# Fitting a nanobody to a DUF4102 protein surface

Charged and nonpolar groups ask different things of a binder. A buried charge needs a partner to replace its water, whereas a nonpolar patch needs a matching shape. This site, on a DUF4102 domain-containing protein from Gammaproteobacteria, presented both across its strands, helices and loops.

The target sequence, possibly one domain of the protein, was: MPLTDTAVRQAKPEDKGYSLSDSAGLSLFVATNGTKAWHFRFKWQEQQPRISLGIYPDISLKDARTRRNQARTITFPDASDPVAEQVQLWD

The starting binder, a nanobody of 122 residues, was: QVQLQESGGGLVQAGGSLRLSCAASGTSVIINGDGWYRQAPGKERELVASIDSDGGTNYADSVKGRFTISRDNAKNTVYLQMNSLKPEDTAVYYCAVFATGRSPSSPLKLYWGQGTQVTVSS

Computed backbone of the complex, before any changes:
């Protein structure tokens, strides 16, 4: 299920860091100290690298989704690069 | 704009070590993730290692246990420590960073270095 603003705001820190999934590679990581960080995972060949899209609440759910969408459109220098296809294939 | 400068490449015998550096400079940006990629002649560019802003790392299977990615946030520099080098590691190594401006509305962009040659002789 995609995240809501309420779910993001009300997520509480736990004994271990955990993630709440949105969609299309975006998730919210909730650290033990209460920091909420936006992560984007994508496939590159056999790997799933991850980048940070910012920290909630400075970066809202809407802003994170915009950055996720931007990340999904990034192409590498070789236009036939499978990364572009793999990014498109994420749900 | 972000400018990336790779260094540390060169010629090394198999079994040797090299440490690549990628220093980021330019206008004030927030680094959202770093990666080292490599490309041998006639082959596709492949991801070797990546590190996110939280310190989470990812490695290609072919380099696990031999390569270590790290970052010095104070210097805006990402490193790739390459140990137990093999001839098949020969390639041009590129650093790449995902970065945003400081504003929440700033777009995410991917920046590439010009590359540094690593040659491992047998």

All structures and binding effects here were predicted by a model, so experiments might show otherwise. Residues are numbered sequentially along each chain, without an antibody numbering scheme.

The nanobody initially met target Ser52 with its first binding loop, CDR1. CDR2 lay near target Gln47 and Arg50, and CDR3 reached the helical surface from Arg67 to Ile74. A script chose the edits, making each mutant from the best design so far, called the template.

## The CDR3 loop and its neighbors

The first mutant changed aspartate 52 to proline, asparagine 58 to serine, phenylalanine 98 to valine and proline 104 to methionine. It was a poorer predicted binder than the starting template. The original residues had supplied a salt bridge to target Arg50, hydrogen bonds to Gln47 and Arg67, and nonpolar packing. The mutant could not be placed reliably, so its contacts were unknown and no single edit could be blamed.

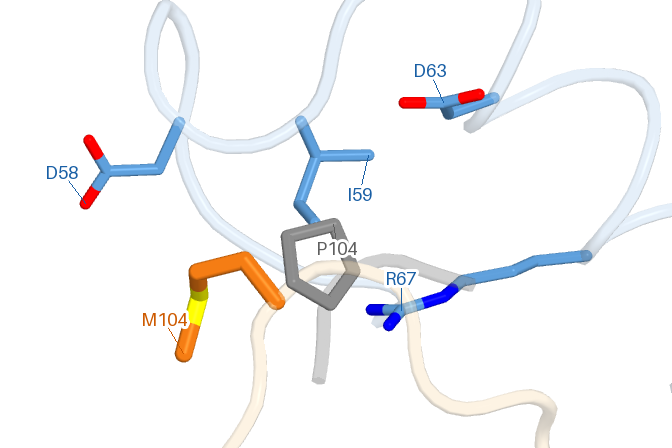
Proline 104 to methionine, with the old side chain gray, the new one orange, and target Asp58, Ile59, Asp63 and Arg67 blue. In every panel, a dashed line is a polar contact in that particular model; some don't hold up in repeat predictions, and the text doesn't count them.

Changing glycine 101 to histidine made the nanobody less likely to bind, by the model. Gly101 had only grazed target Arg67, and the mutant had no dependable pose. Glycine may have allowed a loop conformation that a larger residue could not adopt.

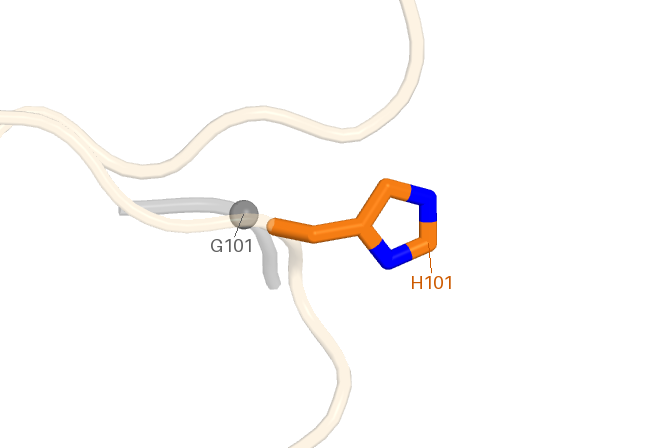
Glycine 101 to histidine, with no target residue close enough to draw.

Lysine 109 to arginine left predicted binding about the same, and the edit was not kept. Both positive side chains made only marginal contact with target Ile74. Binder Tyr37, Leu110 and Trp112 lost their packing against target Phe76, apparently at little cost.

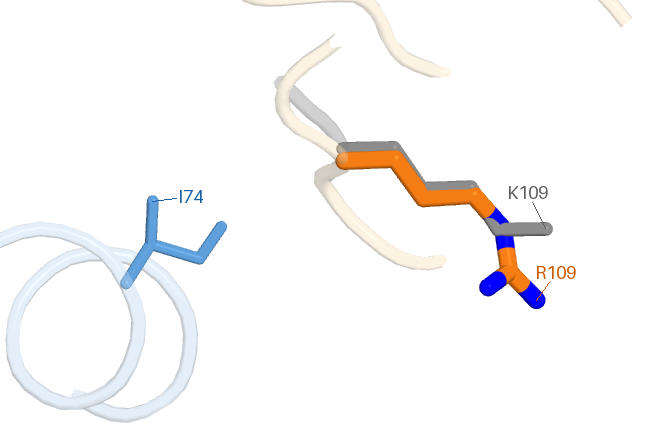
Lysine 109 to arginine beside target Ile74.

Phenylalanine 98 to tryptophan, together with lysine 109 to arginine, gave a better predicted binder, which became the template. Trp98 retained the contacts with target Phe42, Ile51 and Ile74 and added Ala71 and Thr75. The arginine edit alone had been neutral, with the same loss of packing against target Phe76. The gain therefore probably came from the larger indole ring covering more of this mostly nonpolar patch.

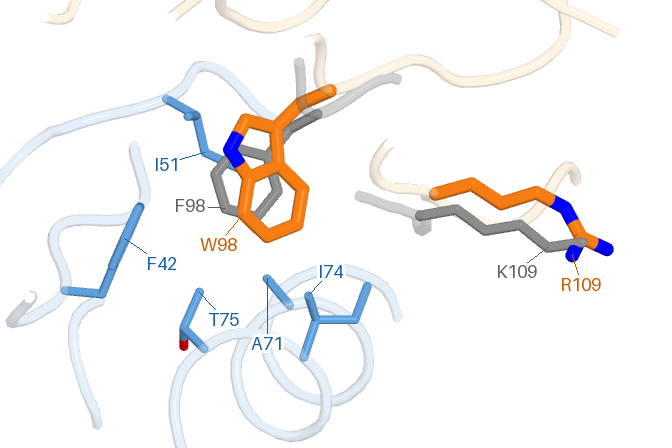
Phenylalanine 98 to tryptophan and lysine 109 to arginine, with target Phe42, Ile51, Ala71, Ile74 and Thr75.

## CDR2 and the target strand

With serine 50 changed to histidine, the nanobody was more likely to bind, by the model, and the edit was carried forward. Serine had scarcely reached target Pro49, whereas histidine rested against it and hydrogen-bonded to the backbone of target Arg50. The pose shifted: binder Asp54 exchanged a hydrogen bond to target His39 for a salt bridge to Arg50, while binder Ser53 lost its bond to target Ser52. The benefit may have reflected both longer reach and this rearrangement.

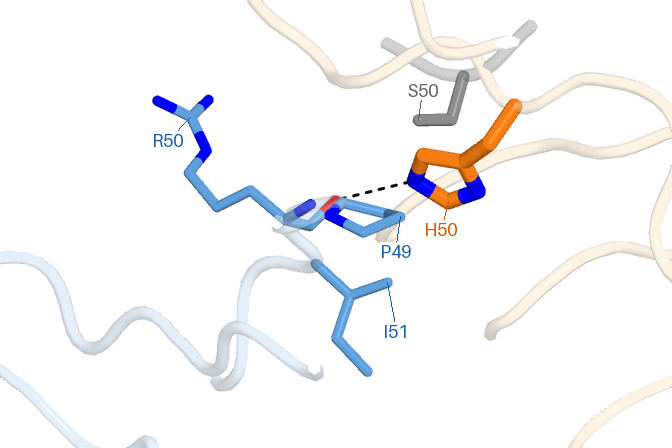
Serine 50 to histidine beside target Pro49, Arg50 and Ile51.

Serine 53 to aspartate produced a better predicted binder and the next template. The serine had been left without a steady partner, but the carboxylate formed a salt bridge with target Arg50, joining binder Asp52 and Asp54. Arginine's broad, positive guanidinium group can engage several oxygens, which plausibly explained the gain. The pose shifted again, and binder Asn32 added a hydrogen bond to target Ser52.

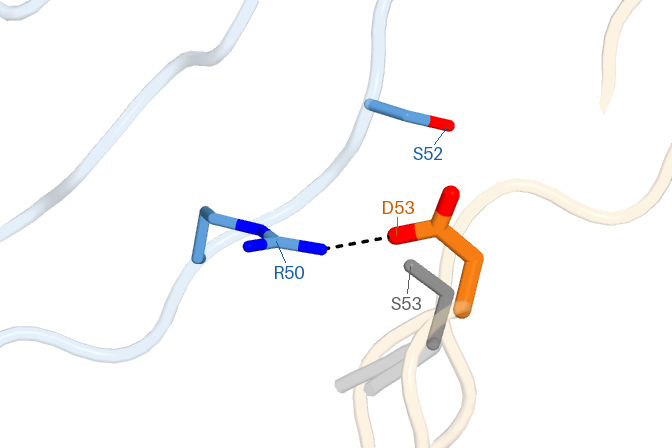
Serine 53 to aspartate near target Arg50 and Ser52.

The next mutant combined aspartate 52 to glycine, aspartate 53 to glycine, proline 107 to asparagine and leucine 108 to tyrosine. It was a far poorer predicted binder. Neither glycine could keep a salt bridge to target Arg50. Binder position 107 remained peripheral, while Tyr108 gained packing against target Ile51, Gln70 and Ile74 but lost it against Arg67. The missing charges were a likely cause, although the edits were not separated.

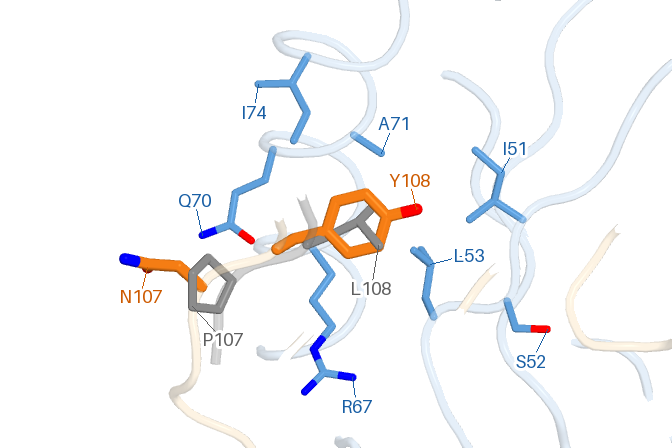
Leucine 108 to tyrosine and proline 107 to asparagine, with target residues including Ile51, Leu53, Arg67, Gln70 and Ile74.

After tyrosine 59 was changed to lysine, the nanobody was about as likely to bind, by the model, and the template stood. Both residues hydrogen-bonded to target Gln47 through their backbone, which probably explained why such different side chains served equally.

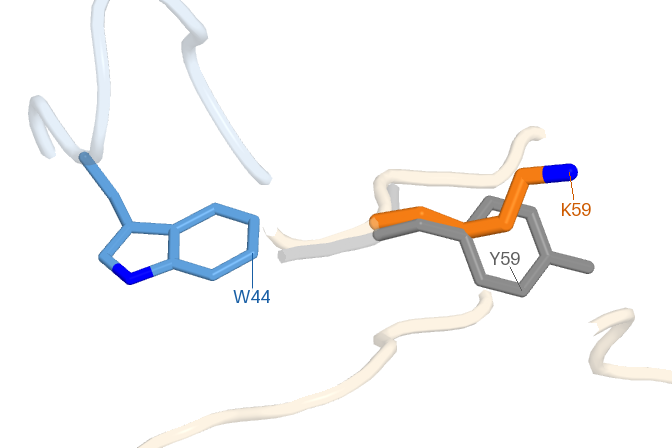
Tyrosine 59 to lysine near target Trp44.

Pairing aspartate 54 to glycine with tyrosine 59 to lysine also made little difference to predicted binding, and neither edit was retained. Position 54 lost its packing and salt bridge with target Arg50, while binder Asp53 gained a hydrogen bond to target Ser52. Since the lysine edit was neutral alone, Asp54 appeared dispensable, perhaps because the neighboring aspartates still satisfied the arginine.

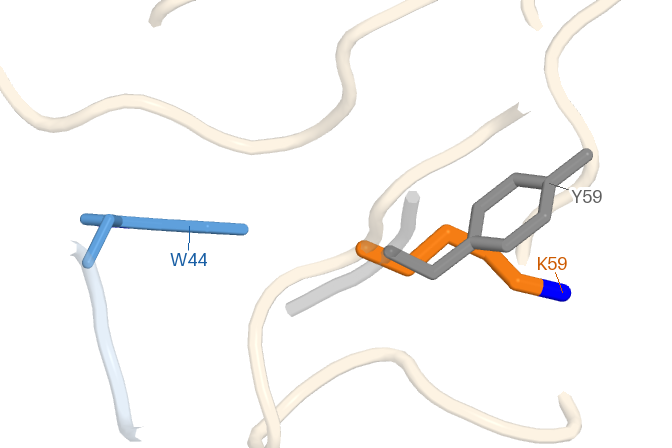
The tyrosine 59 to lysine edit of this pair, with target Trp44.

Histidine 50 to tyrosine, aspartate 52 to tyrosine, tyrosine 59 to phenylalanine and threonine 100 to isoleucine together made the nanobody far less likely to bind, by the model. It adopted a different pose, without the hydrogen bond and salt bridge from positions 50 and 52 to target Arg50. Phe59 lost the bond to target Gln47, and position 100 moved from target Arg67 to Ala71. The new tyrosines may have been too bulky to sit along the strand.

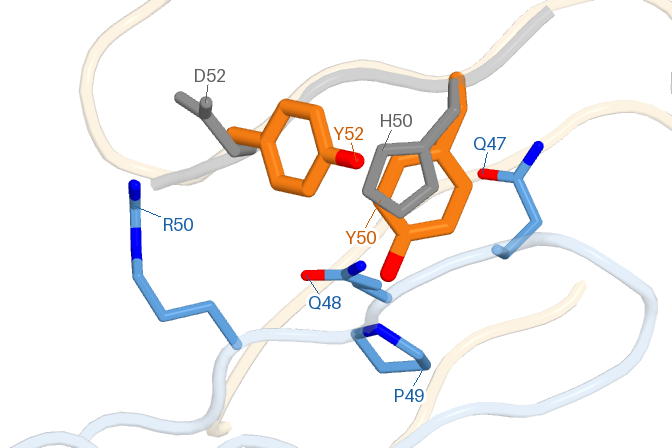
Histidine 50 to tyrosine and aspartate 52 to tyrosine near target Gln47, Gln48, Pro49 and Arg50, with the old binder laid onto the new pose.

## The helical face and the adjoining strand

A mutant carrying valine 29 to isoleucine, isoleucine 30 to serine, serine 103 to glycine and leucine 108 to isoleucine was a better predicted binder, and all four edits entered the template. Positions 29 and 30 had no steady target contact before or after. Gly103 and Ile108 preserved backbone hydrogen bonds to target Arg67 and Gln70, respectively, and Ile108 still lay against target Leu53 and Arg67, though no longer Ala71. Binder Ser106 gained a hydrogen bond to Arg67, while binder Asn32 and Pro104 lost some contact. These mixed changes did not clearly explain the gain.

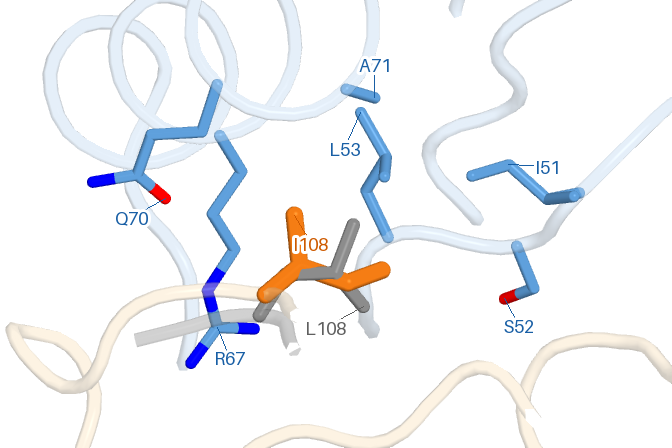
Leucine 108 to isoleucine among target Ile51, Ser52, Leu53, Arg67, Gln70 and Ala71.

Tryptophan 98 to leucine with arginine 109 to glutamate gave a far poorer predicted binder. Leu98 kept target Ile51 but no longer reached Ala71, Ile74 or Thr75. Glu109 lost the arginine's faint contact with target Ile74 and Trp90, and the pose shifted. Reduced nonpolar coverage probably mattered, but the charge reversal could also have contributed.

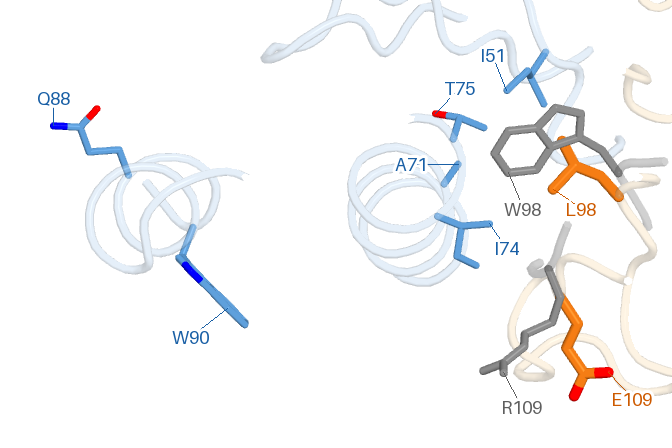
Tryptophan 98 to leucine and arginine 109 to glutamate, with target Ile51, Ala71, Ile74, Thr75, Gln88 and Trp90.

Serine 106 to glutamate yielded a comparable predicted binder and was not adopted. The backbone hydrogen bond to target Arg67 survived, but the side-chain bond disappeared and no salt bridge replaced it. Simply placing an acid near an arginine did not ensure pairing.

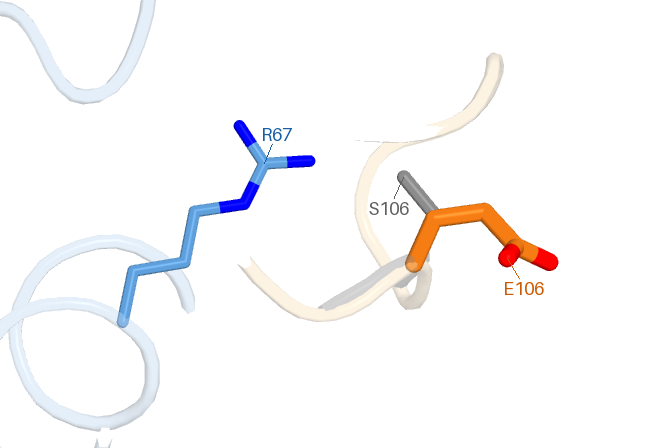
Serine 106 to glutamate beside target Arg67.

Changing asparagine 32 to aspartate left the nanobody far less likely to bind, by the model. The residue still paired with target Ser52 backbone to backbone, but its side chain now lay against Ser52 without hydrogen-bonding to that backbone. Asparagine's amide can donate a hydrogen bond and a carboxylate cannot, so a missing donor was a plausible cause. Farther away, binder Ser106 lost its side-chain bond to target Arg67, and binder Ile108 lost its packing against target Leu53.

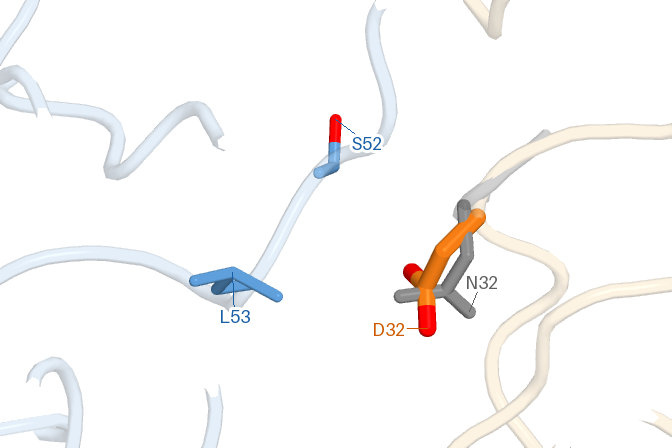
Asparagine 32 to aspartate beside target Ser52 and Leu53.

Aspartate 52 to threonine and tyrosine 59 to glutamate together made a poorer predicted binder. Thr52 stayed against target Arg50 but offered a hydrogen bond in place of the salt bridge. The pose shifted, and binder Glu59 and Asn58 lost their bonds to target Gln47, although binder Leu47 gained one. Weaker charge pairing, the disturbance around Gln47, or both could have been responsible.

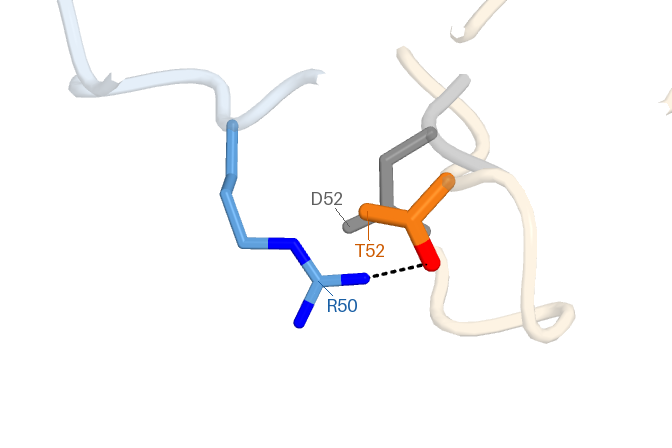
Aspartate 52 to threonine beside target Arg50.

With tryptophan 98 changed to isoleucine, the mutant was less likely to bind, by the model. Like leucine, isoleucine retained target Ile51 while losing Ala71, Ile74 and Thr75. This single edit suggested that nonpolar character was insufficient: the side chain apparently also needed the breadth to span strand and helix.

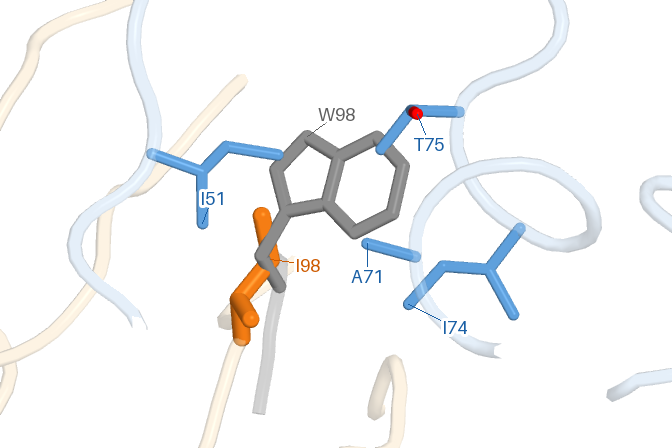
Tryptophan 98 to isoleucine, with target Ile51, Ala71, Ile74 and Thr75.

## The target's loops and the strand edge

Tyrosine 111 to histidine left predicted binding essentially unchanged, and the template stayed. Tyrosine had rested against target Val87 and Gln88, whereas histidine found no lasting contact. Packing against this loop near the end of the target chain seemed to contribute little.

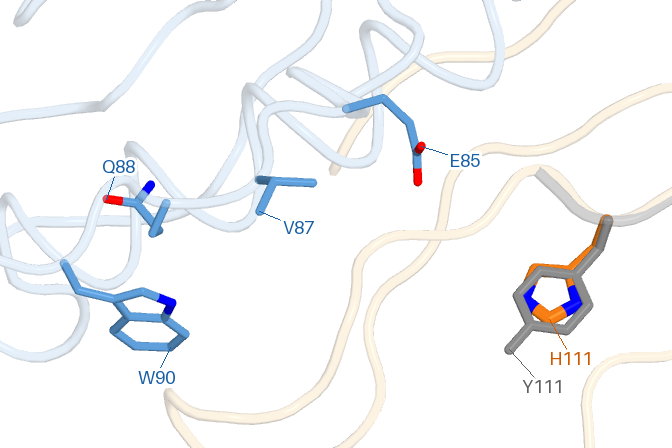
Tyrosine 111 to histidine near target Glu85, Val87, Gln88 and Trp90.

Glycine 103 to asparagine with tyrosine 111 to arginine gave a similar predicted binder, which was not kept. Position 111 again lost its packing, while Asn103 maintained the backbone bond to target Arg67. Binder Pro104 gained contacts with target Asp58 and Arg67 as binder Ser106 lost its side-chain bond, changes that may have offset one another.

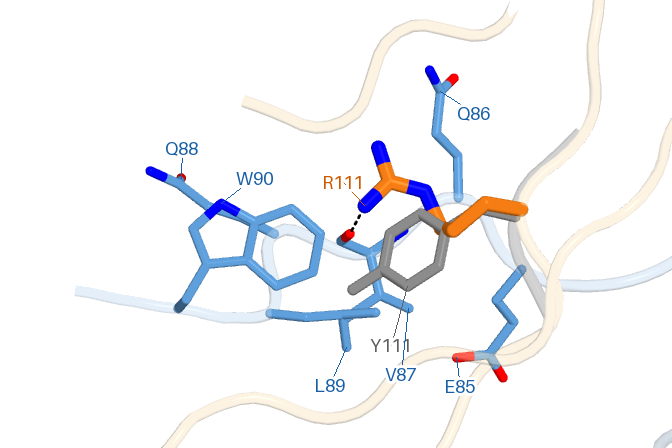
Tyrosine 111 to arginine beside the target segment from Glu85 to Trp90.

Histidine 50 to glutamate combined with aspartate 52 to tryptophan made the nanobody far less likely to bind, by the model. In a different pose, Glu50 merely brushed target Gln47 and Trp52 had no steady partner. Their former interactions with target Pro49 and Arg50 were gone. As with the earlier tyrosines, replacing both residues seemed to undo the fit along the strand, though their individual shares were unknown.

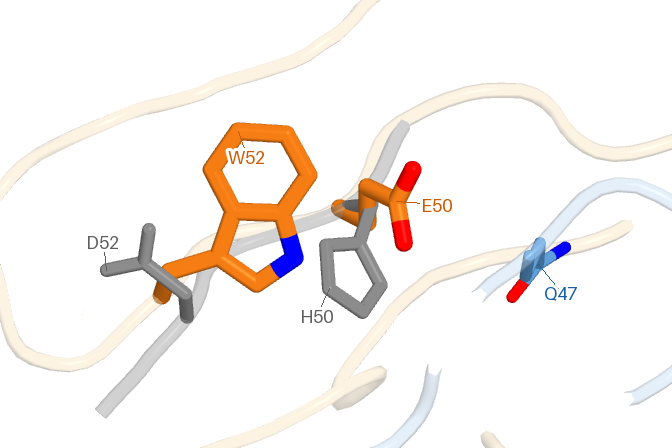
Histidine 50 to glutamate and aspartate 52 to tryptophan near target Gln47, with the old binder laid onto the new pose.

## The whole interface

The best design was the template established by the edits at positions 29, 30, 103 and 108. Its sequence was: QVQLQESGGGLVQAGGSLRLSCAASGTSISINGDGWYRQAPGKERELVAHIDDDGGTNYADSVKGRFTISRDNAKNTVYLQMNSLKPEDTAVYYCAVWATGRGPSSPIRLYWGQGTQVTVSS

It differed from the start in carrying Ile29, Ser30, His50, Asp53, Trp98, Gly103, Ile108 and Arg109. It was a far better predicted binder, with a confidently modelled interface.

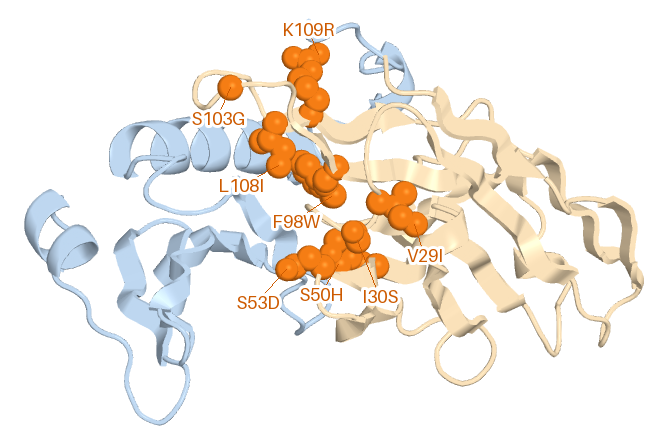
The final complex, with the target pale blue, the binder pale orange and the side chains that differ from the start as orange spheres.

Along the target strand, the predictions favored specific polar partners. Binder position 32 was best served by an amide able to bond to the backbone of target Ser52, and position 50 by a histidine that met target Pro49 and the Arg50 backbone. Aspartates at binder positions 52 and 53 answered the charge of Arg50, although position 52 was only ever edited alongside others.

Between strand and helix, the predictions favored a broad aromatic ring at binder position 98, where tryptophan covered target Ile51, Ala71, Ile74 and Thr75. CDR3 also held target Arg67 and Gln70, largely through backbone hydrogen bonds. Binder positions 54, 59, 103, 106, 109 and 111 each tolerated at least one substitution.

The changes to avoid, by the model, were an acid at binder position 32, smaller aliphatic side chains at 98, histidine in place of Gly101, and combinations that removed the charge at 52 or put a bulky ring there.